# A minibinder meets RecX, one mutation at a time

Our target is the regulatory protein RecX from Caldicellulosiruptor, or possibly a single domain of it. The site we will look at is mostly helical, with leucine, valine, isoleucine and tyrosine side chains set among many charged ones.

Here is the target sequence: MKDELYINKRRFVHFKNLIENYTRTKRHLEEYGEILPYEKIQQVIQKQRRREEQIDNIQKAILNEHDRENEVRNLVKNYLYTEGYLKYYRDKLPKQIVNNMLKKQVFRKIQLENLIKKVDEEK

And here is our starting design, a helical minibinder of 63 residues: STEWAKAMTLEGLREILDFHQRLQGRLLKLQAKNPSDEIAELIAINQGFIDIAQAEIARKEAA

The two are predicted to dock like this:
């Protein structure tokens, strides 16, 4: 994984700002929490819990996007390498092996069509 | 290297070209997001299929 910081720059900036705000508020509660009114402490705790949820959601989104990109890359690799192999070496392989490879290529192409279409719809 | 394209119909070549052109757009987006030598190699391989299909379509249309 070369550089996760650049996969989604806006998400990472938001993530960094959430972490900084969360940490600063946690330290403030630790230092001054005893002198704050109870209602203020409860409001801060609720805000901190919402920040925890936002941090978790952003982390899941970054990881889920990376997993999907790996899946597409692996499908493209398998499809293109197998297609190239078939186009140049098909006549040198037993028919049963060629037929099995052709079946896999049909399935891979359907998966790629669906993944390409899905990304276009999520603009 | 181009024999597979000569054996195809014009309709089949256009279908293959459309698929590989759409796939190339996706690969270029992946490369822009997370550059890698593996994706660059896949782009080059996929471009090879595009180039061969385009050349044969042009040859068949000129005939």
């Amino acid at each position: 994984m070369k550089d996760e910081l650049y996969i989604n720059k806006r998400r990472f900036v938001h993530f960094k700002n959430l972490i900084e705000n969360y940490t600063r508020t946690k330290r403030h509660l630790e230092e001054y929490g005893e002198i704050l009114p109870y209602e203020k402490i409860q409001q801060v705790i609720q805000k901190q819990r919402r920040r925890e949820e936002q941090i978790d959601n952003i982390q899941k989104a970054i990881l889920n996007e990376h997993d999907r990109e790996n899946e597409v890359r692996n499908l493209v690799k398998n499809y293109l390498y197998t297609e190239g192999y078939l186009k140049y070496y098909r006549d040198k392989l037993p028919k049963q092996i060629v037929n099995n490879m052709l079946k896999k290529q049909v399935f891979r192409k359907i998966q790629l069509e669906n993944l390409i279409k899905k990304v276009d719809e999520e603009k | 290297s181009t024999e597979w394209a000569k054996a195809m119909t014009l309709e089949g070549l256009r279908e293959i070209l459309d698929f590989h052109q759409r796939l190339q757009g996706r690969l270029l987006k992946l490369q822009a997001k997370n550059p890698s030598d593996e994706i660059a190699e896949l782009i080059a391989i996929n471009q090879g299929f595009i180039d061969i299909a385009q050349a044969e379509i042009a040859r068949k249309e000129a005939a």

Bear in mind that every structure and binding effect here, however believable, is computed and not measured. At each step we compare a mutation in the binder with the current lead, the best design so far.

## Step 1: p.Leu23Gly

We begin on the binder's second helix, where Leu23 rests against target Val76, Leu80 and Ile116. Glycine takes the side chain away altogether.

Predicted affinity falls, and we keep the starting design. The variant cannot be placed reliably on the target, so we have no new contacts to read. Presumably it leaves a hydrophobic patch uncovered, and glycine may also loosen the helix.

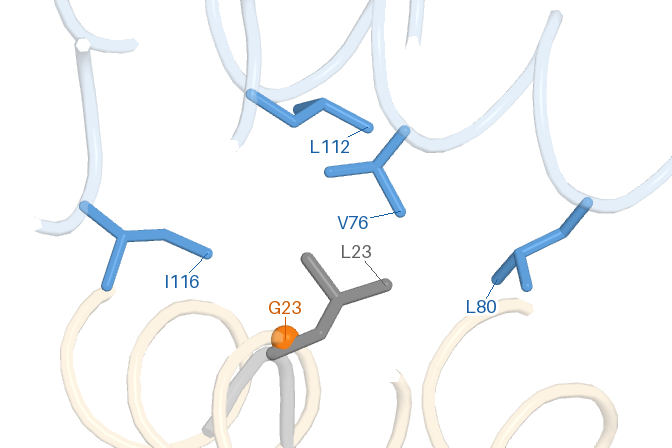
p.Leu23Gly laid onto the earlier pose, with the old side chain in gray, the new residue in orange, and target Val76, Leu80, Leu112 and Ile116 in blue. Only one of the repeated predictions is pictured each time, with dashes for its possible hydrogen bonds; some don't hold up in repeat predictions, and the text doesn't count them.

## Step 2: p.Leu23His

Stay with that leucine and its target neighbors, Val76, Leu80 and Ile116, and put in histidine.

This too is predicted to impair binding, and again the binding geometry is uncertain. Histidine has bulk, but its ring is flat and polar. Taking both substitutions together, we can infer that this spot prefers a nonpolar side chain large enough to cover it. Leu23 stays.

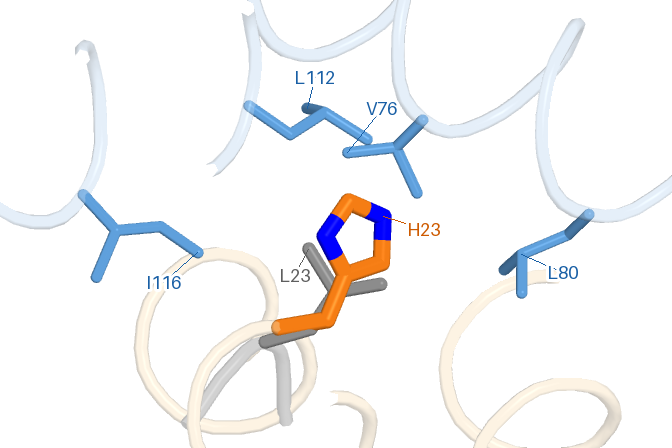
p.Leu23His laid onto the earlier pose, beside target Val76, Leu80, Leu112 and Ile116.

## Step 3: p.Phe19Tyr

One helical turn back, binder Phe19 contacts target Tyr79, Lys109, Leu112 and Glu113. Tyrosine adds a hydroxyl to the tip of that ring.

Predicted affinity drops, so we retain phenylalanine. No trustworthy arrangement of the complex emerges. My guess is that the hydroxyl either lacks room or gives up water without finding a hydrogen-bond partner.

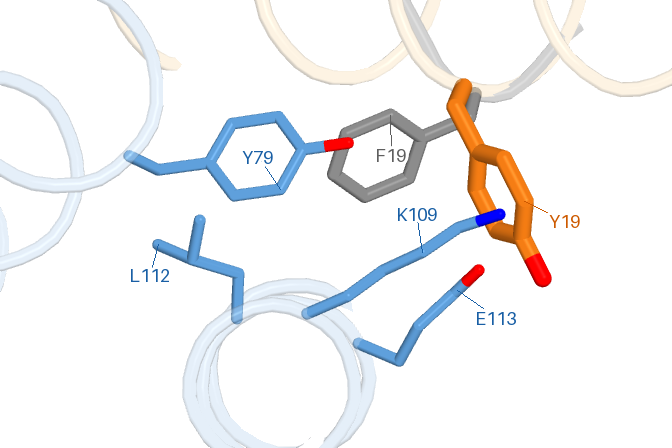
p.Phe19Tyr laid onto the earlier pose, among target Tyr79, Lys109, Leu112 and Glu113.

## Step 4: p.Glu38Tyr

Now cross to the binder's third helix. Its Glu38 lies against target Arg73 and forms salt bridges with both that arginine and Lys77. We exchange the acid for a neutral aromatic.

The mutation is predicted to impair binding, and we leave it behind. Where this variant sits is unclear, but the likely cost is the negative charge, which complements a positive part of the target.

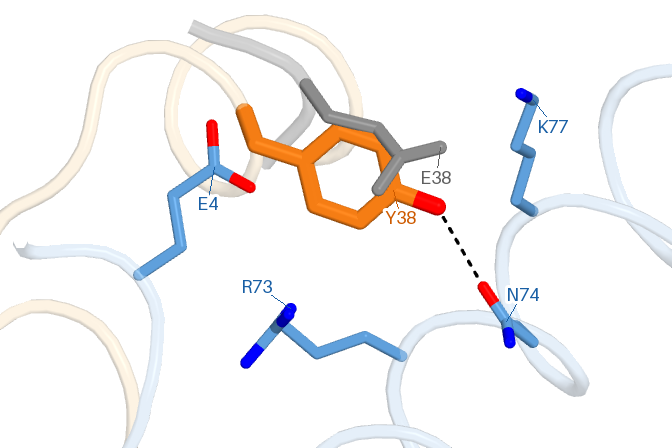
p.Glu38Tyr with target Glu4, Arg73, Asn74 and Lys77.

## Step 5: p.Lys33Arg

At the end of the second helix, binder Lys33 makes salt bridges to target Glu65 and Glu69. Arginine spreads the same charge over a broader group.

Predicted affinity is essentially unchanged, and so the current lead stands. The arginine pairs with target Glu69 but not Glu65, suggesting that the exact pairing matters little here.

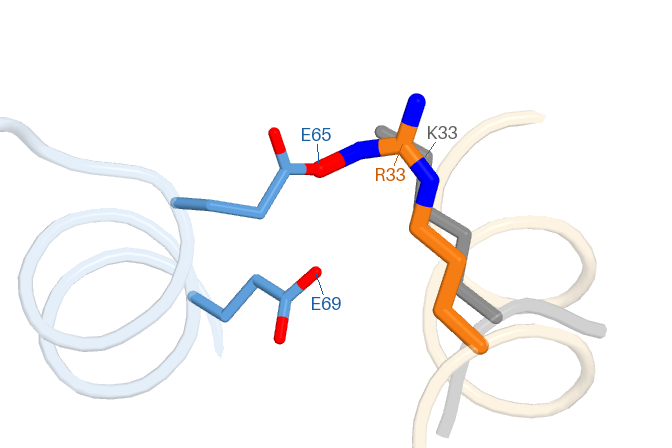
p.Lys33Arg beside target Glu65 and Glu69.

## Step 6: p.Ile39Thr

Binder Ile39, on the third helix, leans on target Arg73. Threonine is similarly branched, but smaller and polar.

Predicted affinity rises, and this variant becomes the current lead. Yet Thr39 only grazes the arginine, and binder Lys29 now approaches target Lys123, a like charge. These contacts do not explain the gain. Possibly a small polar group is easier to accommodate beside a charged arginine.

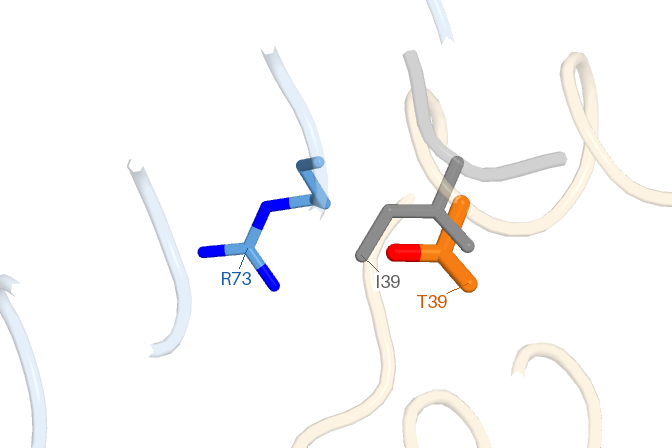
p.Ile39Thr next to target Arg73.

## Step 7: p.Trp4Phe

Carrying Thr39 forward, we visit the binder's first helix, where Trp4 lies against target Lys87 and Tyr88. Phenylalanine offers a smaller ring with no hydrogen-bond donor.

We see about the same predicted affinity, so tryptophan remains. Phe4 meets target Leu86, Lys87 and Arg90. Binder Ser1 lets go of target Tyr88, and binder Phe49 of target Lys87. Meanwhile, target Lys109 gains a salt bridge from binder Glu3 and a like-charged neighbor in binder Lys6. The gains and losses may simply cancel.

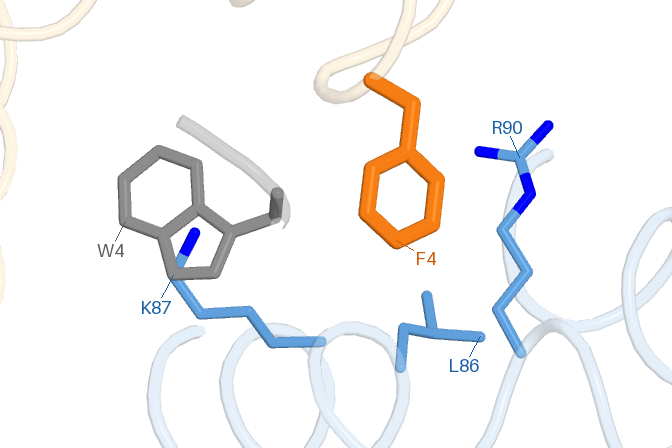
p.Trp4Phe with the old binder laid onto the new pose, near target Leu86, Lys87 and Arg90.

## Step 8: p.Leu42Asp

In the current lead, Leu42 of the third helix touches target Arg73, Val76 and Lys77. What do you expect from a short, negative aspartate?

Predicted affinity falls steeply, and the variant has no dependable placement. Two positive neighbors might seem to invite an acid, but arginine and lysine have long hydrocarbon stems. With the valine, these probably form a greasy surface where burying a carboxylate is costly. We keep leucine.

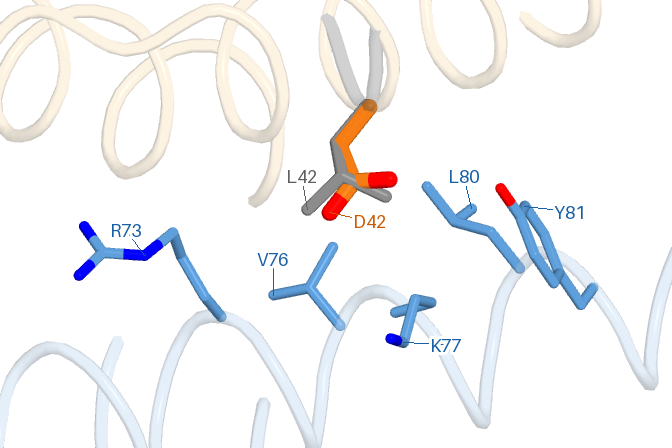
p.Leu42Asp laid onto the earlier pose, with target Arg73, Val76, Lys77, Leu80 and Tyr81.

## Step 9: p.Ile16Phe

Back on the second helix, binder Ile16 makes only glancing contact with target Lys87. We replace it with phenylalanine.

The change is predicted to improve binding, and Phe16 joins Thr39 in the current lead. The ring settles against target Glu83 and Lys87, so its longer reach plausibly covers surface that isoleucine misses. Elsewhere, binder Leu23 picks up target Leu80, while binder Ser1, Leu42 and Ile45 lose their packing against target Tyr88, Val76 and Leu80, respectively.

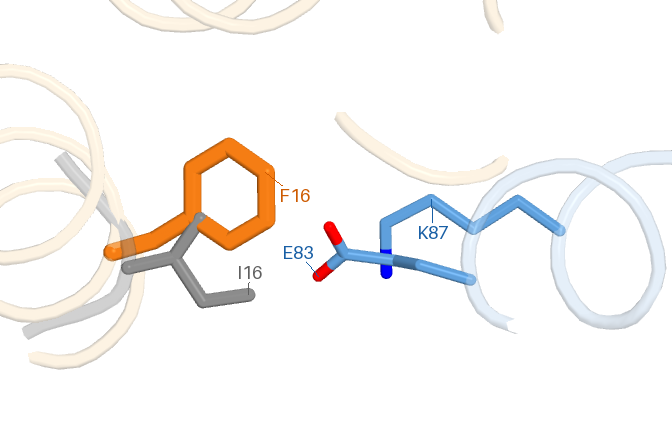
p.Ile16Phe alongside target Glu83 and Lys87.

## Step 10: p.Lys33Arg

Here is the arginine substitution in a new background. Binder Lys33 still bridges to target Glu65 and Glu69, and also rests against the latter.

Once more, predicted affinity holds steady, and lysine stays. Arg33 keeps the bridge to target Glu69 and trades Glu65 for packing and a salt bridge with target Glu4. With several acids within reach, either positive side chain seems to serve.

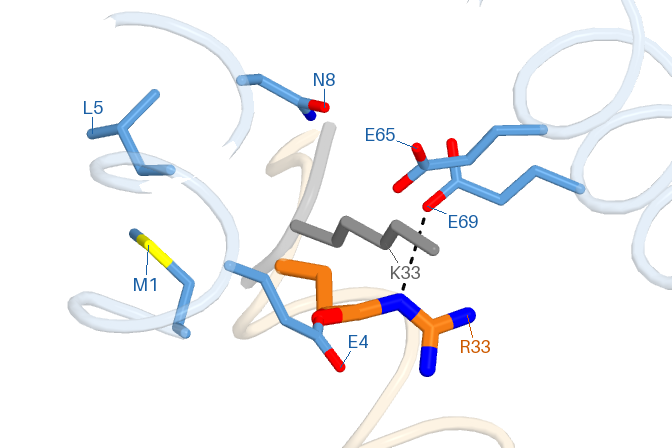
p.Lys33Arg amid target residues including Glu4, Glu65 and Glu69.

## Step 11: p.Ala32Ile

Next door, binder Ala32 just brushes Leu5 in a target loop. Isoleucine adds hydrophobic bulk.

There is no appreciable change in predicted binding, and we keep alanine. Ile32 finds no lasting partner on the target, which probably explains why the added bulk buys nothing.

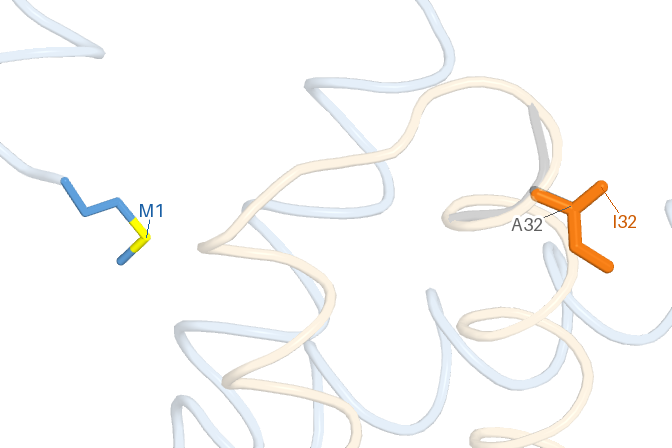
p.Ala32Ile shown with target Met1.

## Step 12: p.Arg26Leu

Binder Arg26, on the second helix, contacts target Val119. Leucine shortens the side chain and removes its charge.

Up goes the predicted affinity, and we take Leu26 into the current lead. It nestles against target Val72 and Ile116, and farther along, binder Glu15 regains a salt bridge to target Lys109. The likely lesson is that these aliphatic surroundings suit a compact hydrocarbon better than a long, charged side chain.

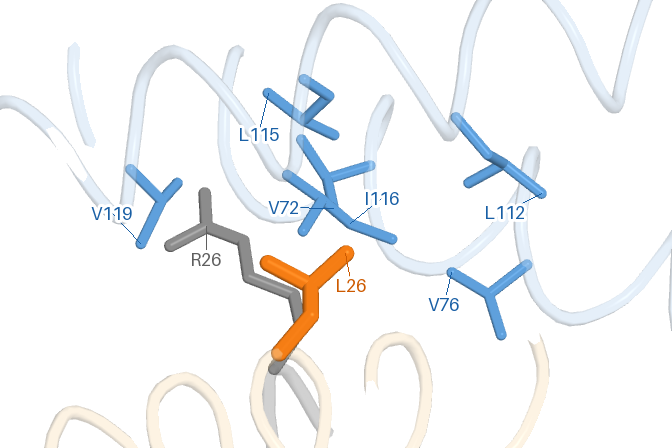
p.Arg26Leu among target Val72, Val76, Leu112, Leu115, Ile116 and Val119.

## Step 13: p.Met8Gly

Met8 sits in the loop after the binder's first helix and has no consistent contact with the target. We change it to glycine.

Predicted affinity falls, so methionine stays. Gly8 does not engage the target either, but binder Trp4 loses its packing and hydrogen bond with target Tyr88, and binder Glu15 its bridge to target Lys109. New contacts from binder Leu23 and Ile45, to target Ile116 and Leu80 respectively, apparently do not compensate. A more flexible loop may position the first helix less well.

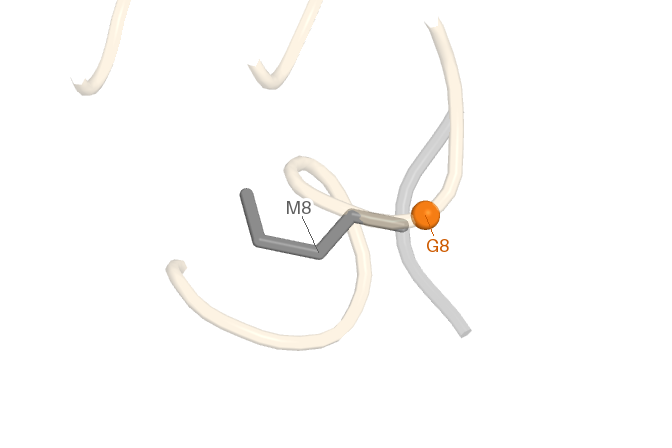
p.Met8Gly, with no target residue close enough to be drawn.

## Step 14: p.Leu27Tyr

On the second helix, binder Leu27 sits against target Val76. Tyrosine brings a larger, aromatic side chain with a polar tip.

This is predicted to impair binding severely, and we retain leucine. Tyr27 still contacts that valine, while binder Glu41 loses its hydrogen bond to target Tyr81. That hardly accounts for so large an effect. Perhaps the rigid ring crowds the interface or buries its hydroxyl unfavorably.

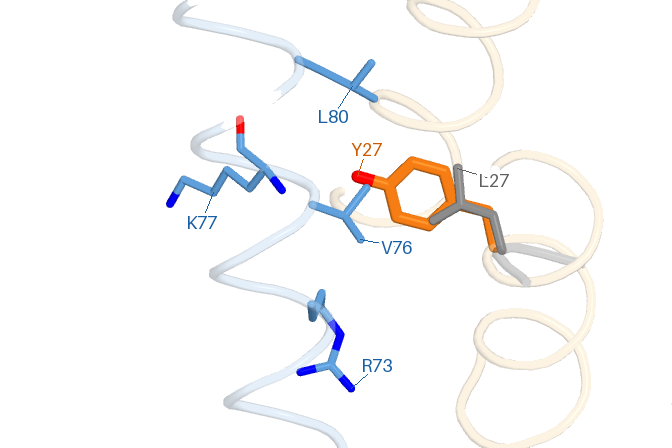
p.Leu27Tyr with target Arg73, Val76, Lys77 and Leu80.

## Step 15: p.Asn34Leu

In the loop between the binder's second and third helices, Asn34 touches target Tyr6. Leucine is similar in size but nonpolar.

Predicted affinity stays about level, leaving the current lead in place. Leu34 contacts target His66 instead, and the bridge from binder Glu15 to target Lys109 disappears. This loop position appears to tolerate either chemistry.

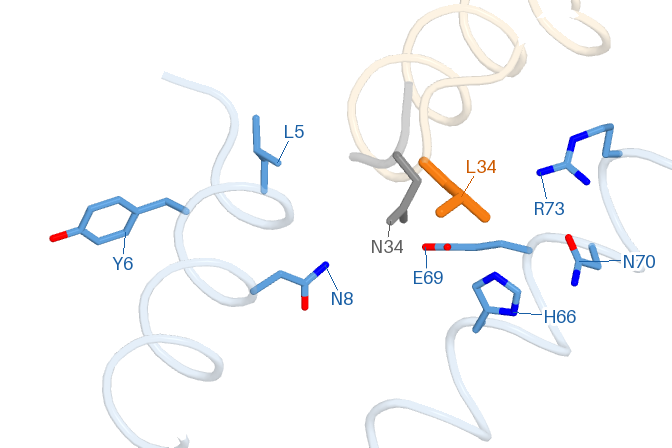
p.Asn34Leu near target residues including Tyr6, His66 and Glu69.

## Step 16: p.His20Gln

Binder His20, on the second helix, hydrogen-bonds to target Glu83. Glutamine replaces its ring with a flexible amide.

The mutation is predicted to leave binding much as it is, and we keep histidine. Gln20 hydrogen-bonds to target Tyr79, which binder Leu23 now also touches. Binder Glu15 loses its bridge to target Lys109, and binder Leu30 its contact with target Glu69. One polar partnership seems able to stand in for another.

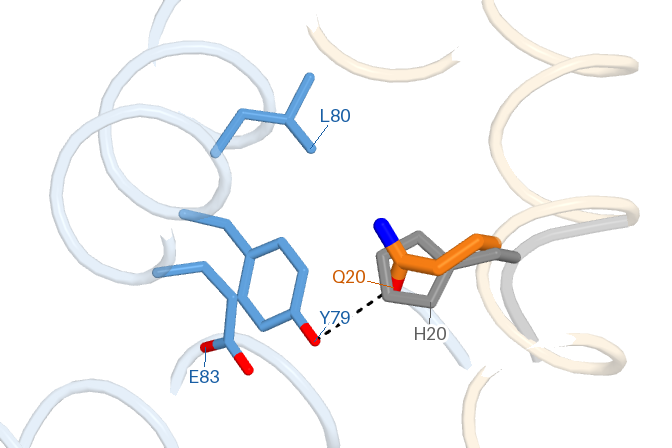
p.His20Gln beside target Tyr79, Leu80 and Glu83.

## The resulting design: p.Ile16Phe + p.Arg26Leu + p.Ile39Thr

Our best design carries these three mutations. Its predicted affinity is far above that of the start, and its interface is modelled with confidence. In this complex, binder Thr39 hydrogen-bonds to target Arg73, which may help explain its benefit.

Here is its sequence: STEWAKAMTLEGLREFLDFHQRLQGLLLKLQAKNPSDETAELIAINQGFIDIAQAEIARKEAA

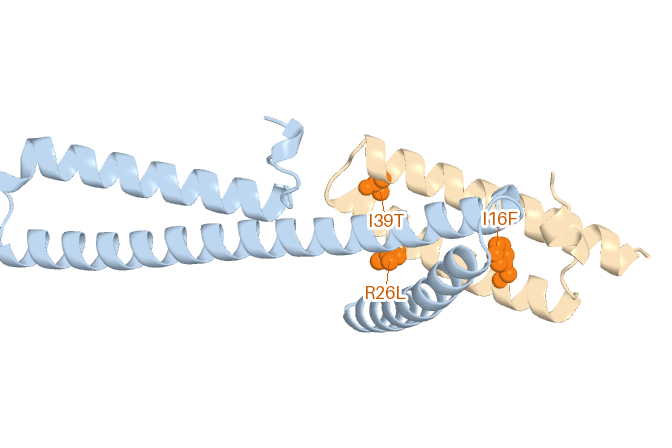
The whole final complex, with the target in pale blue, the binder in pale orange, and the side chains from p.Ile16Phe + p.Arg26Leu + p.Ile39Thr as orange spheres.

## What RecX wants from a binder

So what should you take home? The predictions favor a hydrophobic center, with leucines at binder positions 23, 26, 27 and 42 covering target Val72, Val76, Leu80, Leu112 and Ile116. Beside it, they favor phenylalanine at binder position 19, against target Tyr79 and Leu112, and at 16, against target Glu83 and Lys87. Binder Ile45, Asn46 and Phe49 extend the contact surface, though we have not varied them.

Around that center, they favor polar partners for target Arg73 and Lys77: an acid at binder position 38 and a small threonine at 39. The binder has more freedom elsewhere, with similar predictions for tryptophan or phenylalanine at 4, histidine or glutamine at 20, alanine or isoleucine at 32, lysine or arginine at 33, and asparagine or leucine at 34.

Above all, the predictions warn against aspartate at binder position 42 and tyrosine at 27. They also disfavor tyrosine at 19 or 38, histidine or glycine at 23, and glycine at 8, a reminder that a residue can matter without steadily touching the target.